# An antibody Fv on the helix and strands of a Streptomyces Aha1 family protein

The surface this Fv covers has two parts: a helix that exposes mostly aliphatic side chains, and neighbouring strands where acidic residues lie beside a hydrophobic patch. It belongs to an Activator of Hsp90 ATPase 1 family protein from Streptomyces. All structures and binding outcomes here are computed, and none comes from an experiment.

Target sequence: MTTTLPLRAHVADGRYTVSTIELVDPMPDGMAFETMVFDTIVDDEVDSRRYRTSTEAVSGHAAFLREIQLIEDALAP

Starting Fv: VH: QVQLVQSGAEVKKPGASVKVSCKAFGYNFLSNYIHWVRQAPGQGLEWVGWIKPADGETNYAQKFQGRVTMTRDTSISTAYMELSRLRSDDTAVYYCARENPISRALDIWGQGTMVTVSS VL: DIQMTQSPSSVSASVGDRVTIACRASESNAIGLNWYQQRPGKAPQLLIYASQFLQSGVPSRFSGSGSGTDFTLTINSLQPEDFATYYCQQNYKGPVTFGGGTKLEIK

In silico complex, binder last:
Amino acid sequence: MTTTLPLRAHVADGRYTVSTIELVDPMPDGMAFETMVFDTIVDDEVDSRRYRTSTEAVSGHAAFLREIQLIEDALAP
Amino acid sequence: QVQLVQSGAEVKKPGASVKVSCKAFGYNFLSNYIHWVRQAPGQGLEWVGWIKPADGETNYAQKFQGRVTMTRDTSISTAYMELSRLRSDDTAVYYCARENPISRALDIWGQGTMVTVSS
Amino acid sequence: DIQMTQSPSSVSASVGDRVTIACRASESNAIGLNWYQQRPGKAPQLLIYASQFLQSGVPSRFSGSGSGTDFTLTINSLQPEDFATYYCQQNYKGPVTFGGGTKLEIK
Repeated sequence: MTTTLPLRAHVADGRYTVSTIELVDPMPDGMAFETMVFDTIVDDEVDSRRYRTSTEAVSGHAAFLREIQLIEDALAP
Repeated sequence: QVQLVQSGAEVKKPGASVKVSCKAFGYNFLSNYIHWVRQAPGQGLEWVGWIKPADGETNYAQKFQGRVTMTRDTSISTAYMELSRLRSDDTAVYYCARENPISRALDIWGQGTMVTVSS
Repeated sequence: DIQMTQSPSSVSASVGDRVTIACRASESNAIGLNWYQQRPGKAPQLLIYASQFLQSGVPSRFSGSGSGTDFTLTINSLQPEDFATYYCQQNYKGPVTFGGGTKLEIK
């Protein structure tokens, strides 16, 4: 398993792209990493999370993928 | 950052109409459904309907069919709810809220607009 | 339409207590249930989505569980700022419906 950013994955049969990166300019609150969720149907970002450390970002990326898949599985016919 | 800002309080007489606005900031207005939810004083939350900003499609609770119209102006990222033939039991705080397309939850809410209908 | 029944309608508890609020759906609902907190005079805020996931920024003392028709919101170690009304909501099937609310009062 990779622990190196950036990370990018597709979930829900490719409907969502989940991208986690180190921000070029950290936010004033010390947030230096971000996960962005892109919805290929609406062609835009629909959710995001921020983290202070790369360890949190890697863990958060994986958690976000699992949440999205579980929700999509539960809502699908 | 991401927020919905609603128009100010309204006082109306029975039989009149009211139009409440909801302006979106910090995200792509076209990406998310906007819901309208009202709350009469001391009461719970009541769903009024939703609008899809991208194409203007709407869905209204049956109770409001024929009296509510939801519109939007995409050039200013603003949704509107108009309620006609007002009566005293329409007195409520009216909220707009953004639907998160992943969870179907209302993750961002406006501050609410008090509409008072008094004879 | 899916009816959402919350219980209790009100509860009094002390700071530090564990409180559980129930919500029952009239039809089976896999994980489409959301929970909102509304403090007096404020707009509702999302706490829990899809029955179990914490919204960003929500304290870890909040948790949600359940499936099918029976769902719960639990607050561990109640704090003074948790004095509020809590609503469950489904947007899974048919028109959106809310539970009637549970008012949490601090003793």

Numbering runs sequentially along each chain, not by an antibody scheme. Binder residues carry VH or VL, and all others belong to the target.

At the start, VL lies along the helix from Glu67 to Leu75. VH covers the strands, with CDR-H1 at Asp44 and CDR-H3 over Val46 and Asp47. Each step mutates the best design so far, which I call the baseline.

## The helix face and the centre of the site

Step 1 pairs VH N28Y with VL F53L, yielding a binder predicted to grip the target less firmly than the baseline. VH Asn28 in CDR-H1 hydrogen bonds to Asp44, while VL Phe53 in CDR-L2 rests against Glu67, Leu70 and Ile71. The variant cannot be placed reliably, and either a disturbed hydrogen bond or reduced cover on the helix could be responsible.

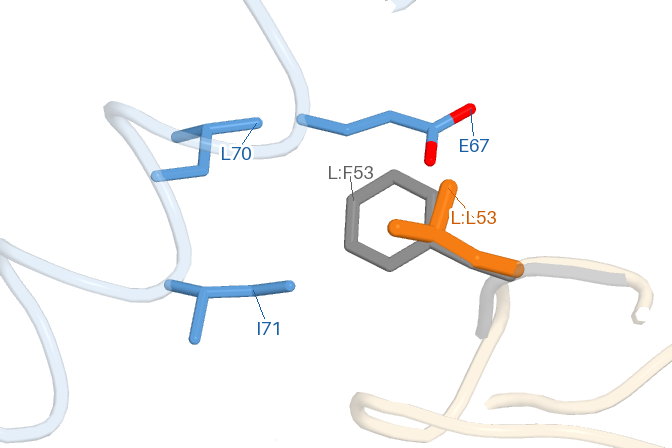
VL F53L laid onto the baseline pose beside Glu67, Leu70 and Ile71, with the old side chain gray, the new one orange and target residues blue. The close-ups each come from a single predicted structure, whose polar contacts are dashed; the description keeps to bonds found in a majority of the models.

In step 2, the VH S103F variant shows reduced binding in the prediction. This CDR-H3 serine only grazes Ile71, and the phenylalanine variant has no dependable pose. My guess is that there is too little room here for a ring.

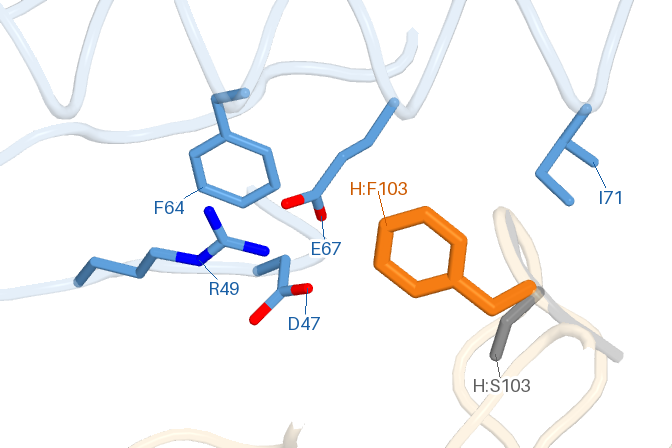
VH S103F with Asp47, Arg49, Phe64, Glu67 and Ile71 of the target.

For VH I102A with VL Y49R, step 3, the model expects binding to fall sharply. VH Ile102 in CDR-H3 sits among Tyr16, Val37, Val46 and Ile68, where strands meet helix. VL Tyr49, a framework residue, hydrogen bonds to Arg49 and Glu67 and leans on Ile71. Alanine would leave much of the patch bare, and arginine would bring positive charge near the target's Arg49. With no trustworthy pose and both mutations made together, I cannot divide the blame.

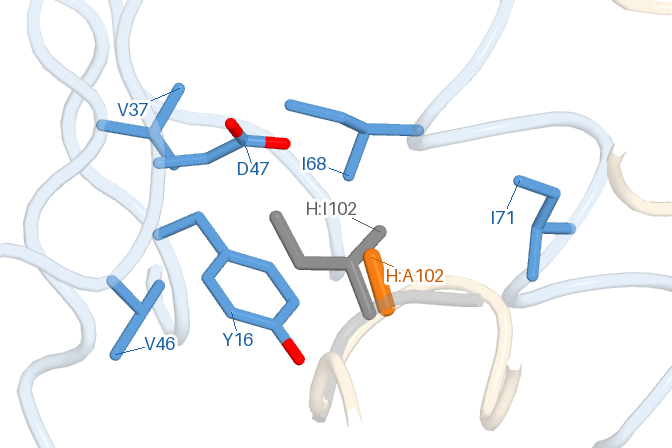
VH I102A laid onto the baseline pose, among target residues including Tyr16, Val37, Val46 and Ile68.

Step 4 puts VL F53I on the binder, and predicted affinity decreases. Where the isoleucine would sit is uncertain. It is still hydrophobic, so the result suggests that the reach and flat face of phenylalanine matter across Glu67, Leu70 and Ile71.

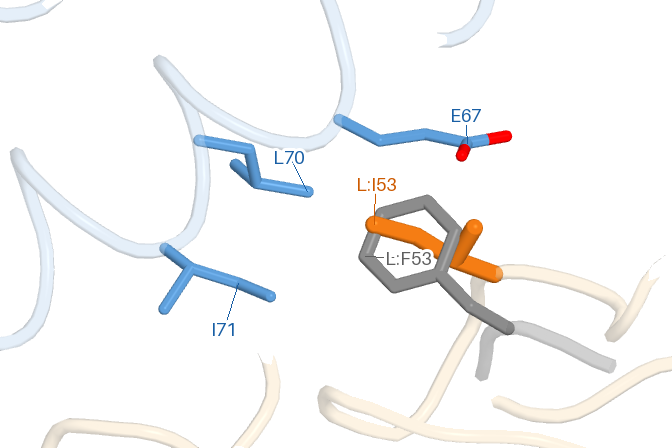
VL F53I next to Glu67, Leu70 and Ile71.

The VL I31K variant of step 5 is predicted to perform worse against the target than the baseline. This CDR-L1 isoleucine touches Ile71 and Ala74, and with lysine no clear binding arrangement emerges. A charged amine is probably a poor match for this nonpolar stretch of helix.

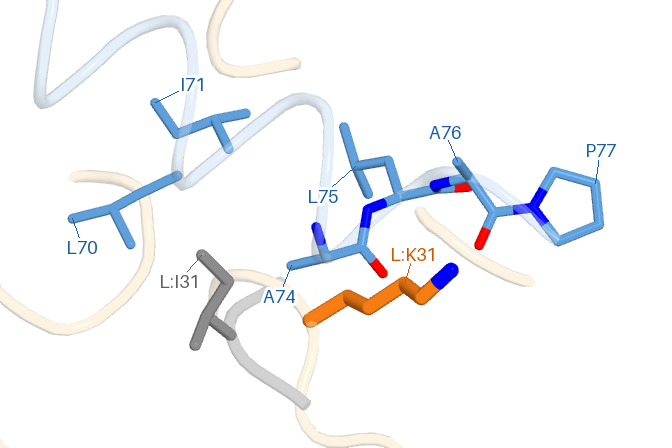
VL I31K laid onto the baseline pose, near target residues including Ile71, Ala74 and Leu75.

## CDR-H3 and the loops on either side

For step 6, VH S31N with VL A30W, modelled binding probably persists about unchanged. VH Ser31 only brushes Val42 and Asp44, whereas asparagine hydrogen bonds to Asp44 and packs against it. However, VH Asn28 loses its own packing on Asp44, so this may be just an exchange. In CDR-L1, the tryptophan skims Ala74 as lightly as the alanine does. Neither mutation is kept.

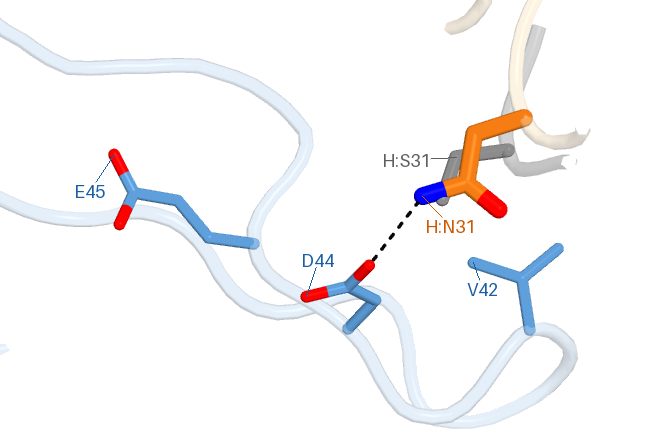
VH S31N beside Val42, Asp44 and Glu45.

Step 7, VH I102R, yields a binder expected to hold the target less firmly than the baseline. The arginine variant has no reliable placement, but this time the position is tested alone. Acidic residues lie nearby, yet the isoleucine's partners are Tyr16, Val37, Val46 and Ile68, and I infer that a long, charged side chain fits poorly among them.

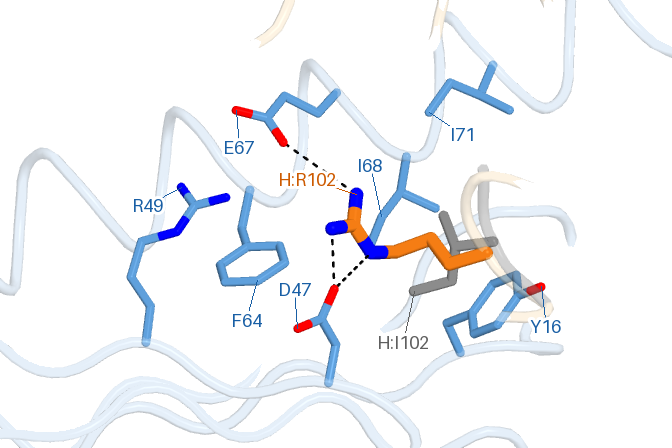
VH I102R with surrounding target residues, including Tyr16, Asp47, Glu67 and Ile68.

In step 8, the variant with VL F53A and VL Y92F shows reduced computed binding. Alanine removes the ring that covers Glu67, Leu70 and Ile71, while phenylalanine removes only the hydroxyl of the CDR-L3 tyrosine lying on Leu75. Step 4 makes me suspect the lost ring, but the pose is uncertain and VL Y92F is not tested alone.

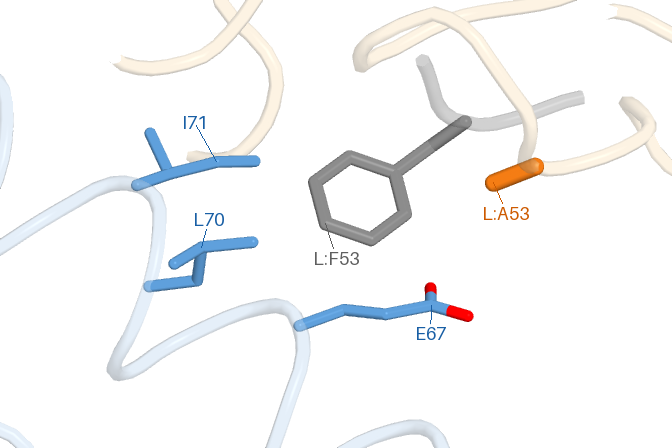
VL F53A opposite Glu67, Leu70 and Ile71.

For VH R104W, step 9, the model expects binding to drop steeply. This CDR-H3 arginine makes only glancing contact with Leu75, and the tryptophan variant gives no interpretable pose, so the contacts do not explain so large a loss. The arginine may help shape the loop. The starting design remains the baseline.

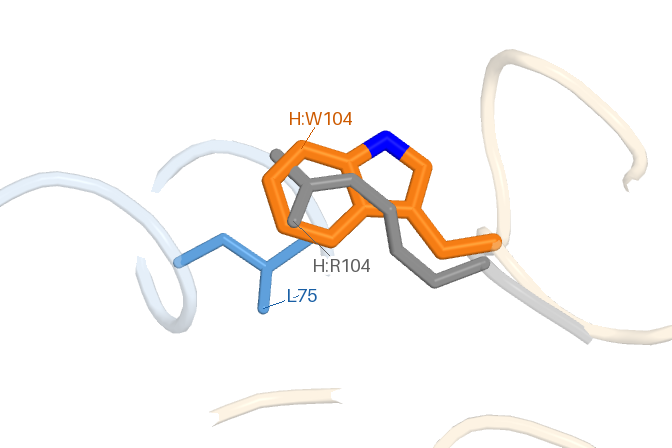
VH R104W laid onto the baseline pose near Leu75.

## The strand edge around Asp39

Step 10 puts VH S31T and VH P101R on the binder, and predicted affinity increases. In CDR-H3, the proline packs only against Val46. Arginine keeps that contact, extends along Val42 and forms a salt bridge with Asp39, although it also approaches the like charge of Arg15. Threonine turns the serine's faint touch on Val42 into proper packing.

Elsewhere, VH Ile102 picks up Asp47, while VH Asn28 stops packing on Asp44 and VL Phe53 on Ile71. The salt bridge is an attractive explanation on this acidic edge, but the two mutations cannot be credited separately. Both enter the baseline.

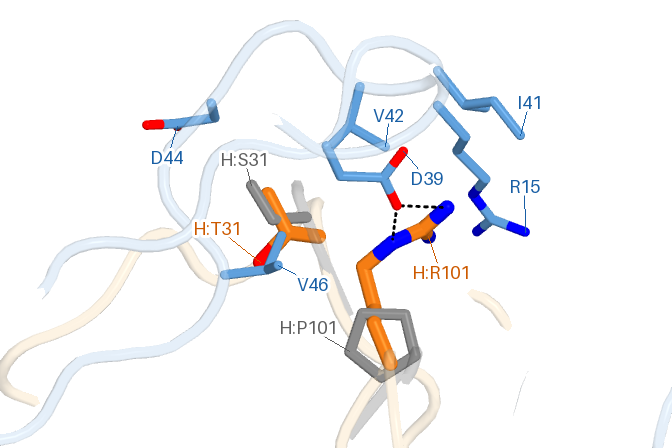
VH P101R and VH S31T with Arg15, Asp39, Ile41, Val42, Asp44 and Val46.

## The light chain along the helix

In step 11, the VL N29I variant is predicted to perform better than the baseline. The CDR-L1 asparagine has no stable contact with the target, and isoleucine scarcely reaches Leu75. The clearer changes are elsewhere: VH Arg104 gains a hydrogen bond to the Leu75 backbone, and VL Phe53 regains Ile71 as VL Ile31 lets go of it. I read this as an indirect effect, perhaps a reseating of the loops on the helix. The mutation is carried forward.

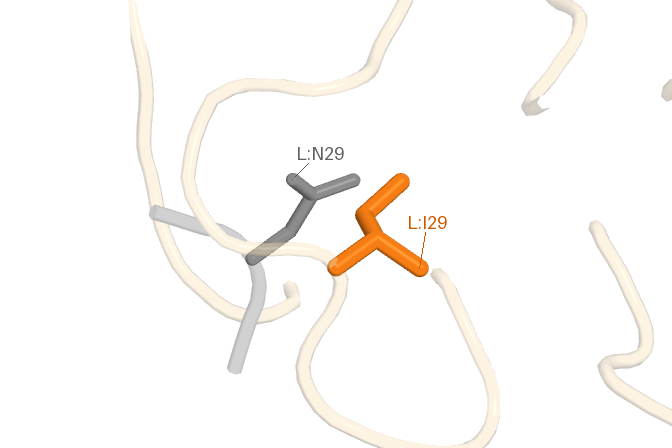
VL N29I, with no target residue close enough to be drawn.

For VL A30I, step 12, modelled binding probably deteriorates. Alanine lightly touches Ala74 and Leu75, and isoleucine retains only the faint contact with Ala74. That difference explains little. Nor is bulk a sufficient answer, since tryptophan is tolerated here in step 6, albeit with a second mutation and an earlier baseline. Alanine stays.

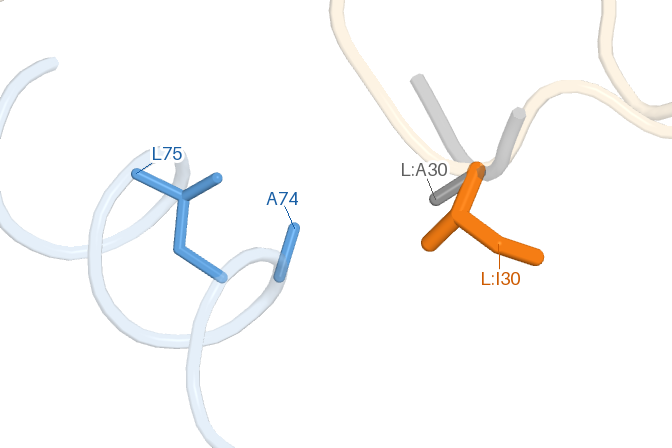
VL A30I beside Ala74 and Leu75.

Step 13, VL F53N, yields a binder predicted to grip far less firmly than the baseline. Asparagine still meets Glu67 but gives up Leu70 and Ile71, and VL Ile31 loses its packing against Leu75. A short polar amide seems unable to cover this hydrophobic face. That agrees with the leucine, isoleucine and alanine variants, all of which lack the ring and fall behind.

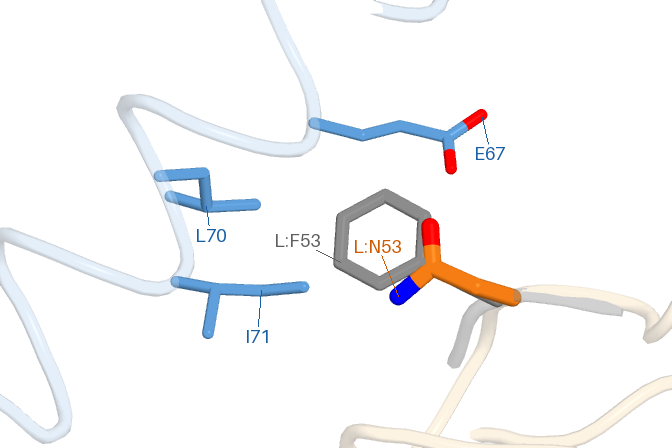
VL F53N with Glu67, Leu70 and Ile71.

## The heavy chain around Val46

In step 14, the variant with VH R101F and VH I102H shows greatly reduced binding in the prediction. Phenylalanine forfeits the Asp39 salt bridge and the Val42 contact, and settles on Tyr16, Val37, Val46 and Asp47, the surface that VH Ile102 occupies in the baseline. Histidine is left against Ile68 and Ile71 on the helix. The patch is therefore still covered, which suggests that coverage alone is not enough. The lost charge pair, the polar imidazole and the rearrangement could each contribute, and neither mutation is kept.

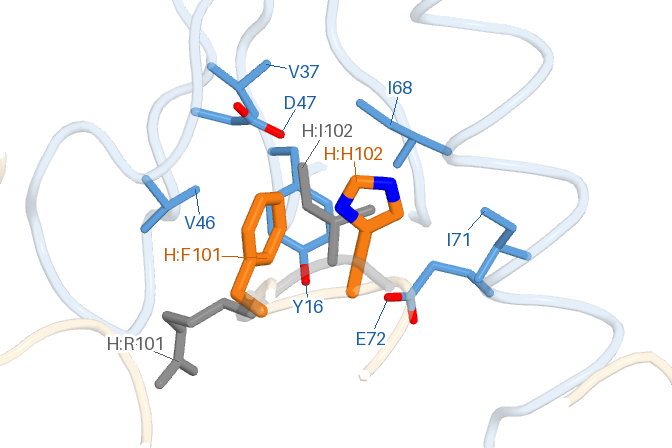
VH R101F and VH I102H among target residues including Tyr16, Val37, Val46, Asp47, Ile68 and Ile71.

For VH N32F, step 15, the model expects binding to rise. This CDR-H1 asparagine makes no persistent contact, whereas phenylalanine reaches Val46. VH Thr31 trades its packing on Val42 for a hydrogen bond to Asp44, and VH Ile102 releases Asp47 but keeps its hydrophobic partners. The likely benefit is that the ring buries more of Val46 while VH Arg101 and VH Ile102 stay engaged. The mutation is kept.

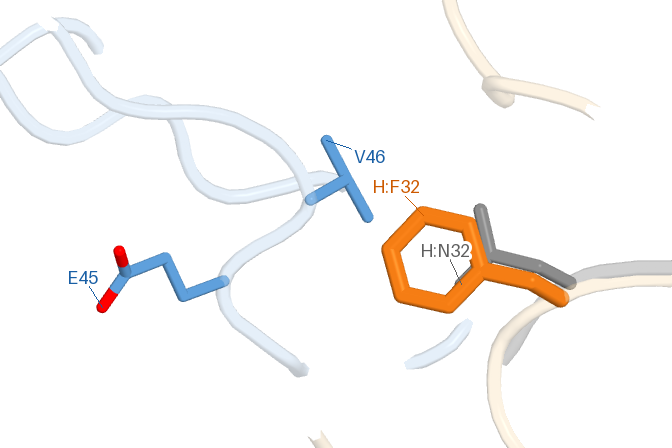
VH N32F beside Glu45 and Val46.

## The whole interface

The best design overall comes from step 15 and carries VH S31T, VH N32F, VH P101R and VL N29I. It is predicted to bind far better than the start, and its interface is modelled with confidence.

Final Fv: VH: QVQLVQSGAEVKKPGASVKVSCKAFGYNFLTFYIHWVRQAPGQGLEWVGWIKPADGETNYAQKFQGRVTMTRDTSISTAYMELSRLRSDDTAVYYCARENRISRALDIWGQGTMVTVSS VL: DIQMTQSPSSVSASVGDRVTIACRASESIAIGLNWYQQRPGKAPQLLIYASQFLQSGVPSRFSGSGSGTDFTLTINSLQPEDFATYYCQQNYKGPVTFGGGTKLEIK

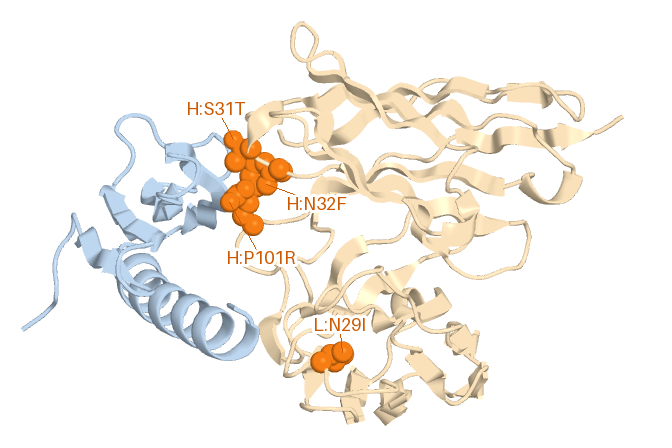
The final complex, with the target pale blue, the binder pale orange and side chains that differ from the start as orange spheres.

At the centre, the predictions favor a branched hydrophobic side chain, VH Ile102, against Tyr16, Val37, Val46 and Ile68, with the VH Phe32 ring adding cover on Val46. Around it they favor partners for the acidic residues: VH Arg101 for Asp39, VH Asn28 and VH Thr31 for Asp44, and VH Asn100 for Asp47.

On the helix they favor aromatic and aliphatic groups. VL Phe53 spans Glu67, Leu70 and Ile71, and VL Tyr49 combines packing with hydrogen bonds to Arg49 and Glu67. VL Ala50 meets Ile71, while VL Ile31, VL Tyr92 and VH Arg104 gather around Leu75, apparently helped indirectly by VL Ile29.

The predictions argue against removing the VL Phe53 ring, putting positive charge in place of VH Ile102 or VL Ile31, and replacing VH Ser103 or VH Arg104 with a large aromatic. Those last two positions hardly touch the target at the start, so light contact should not be taken to mean that a position is free to change.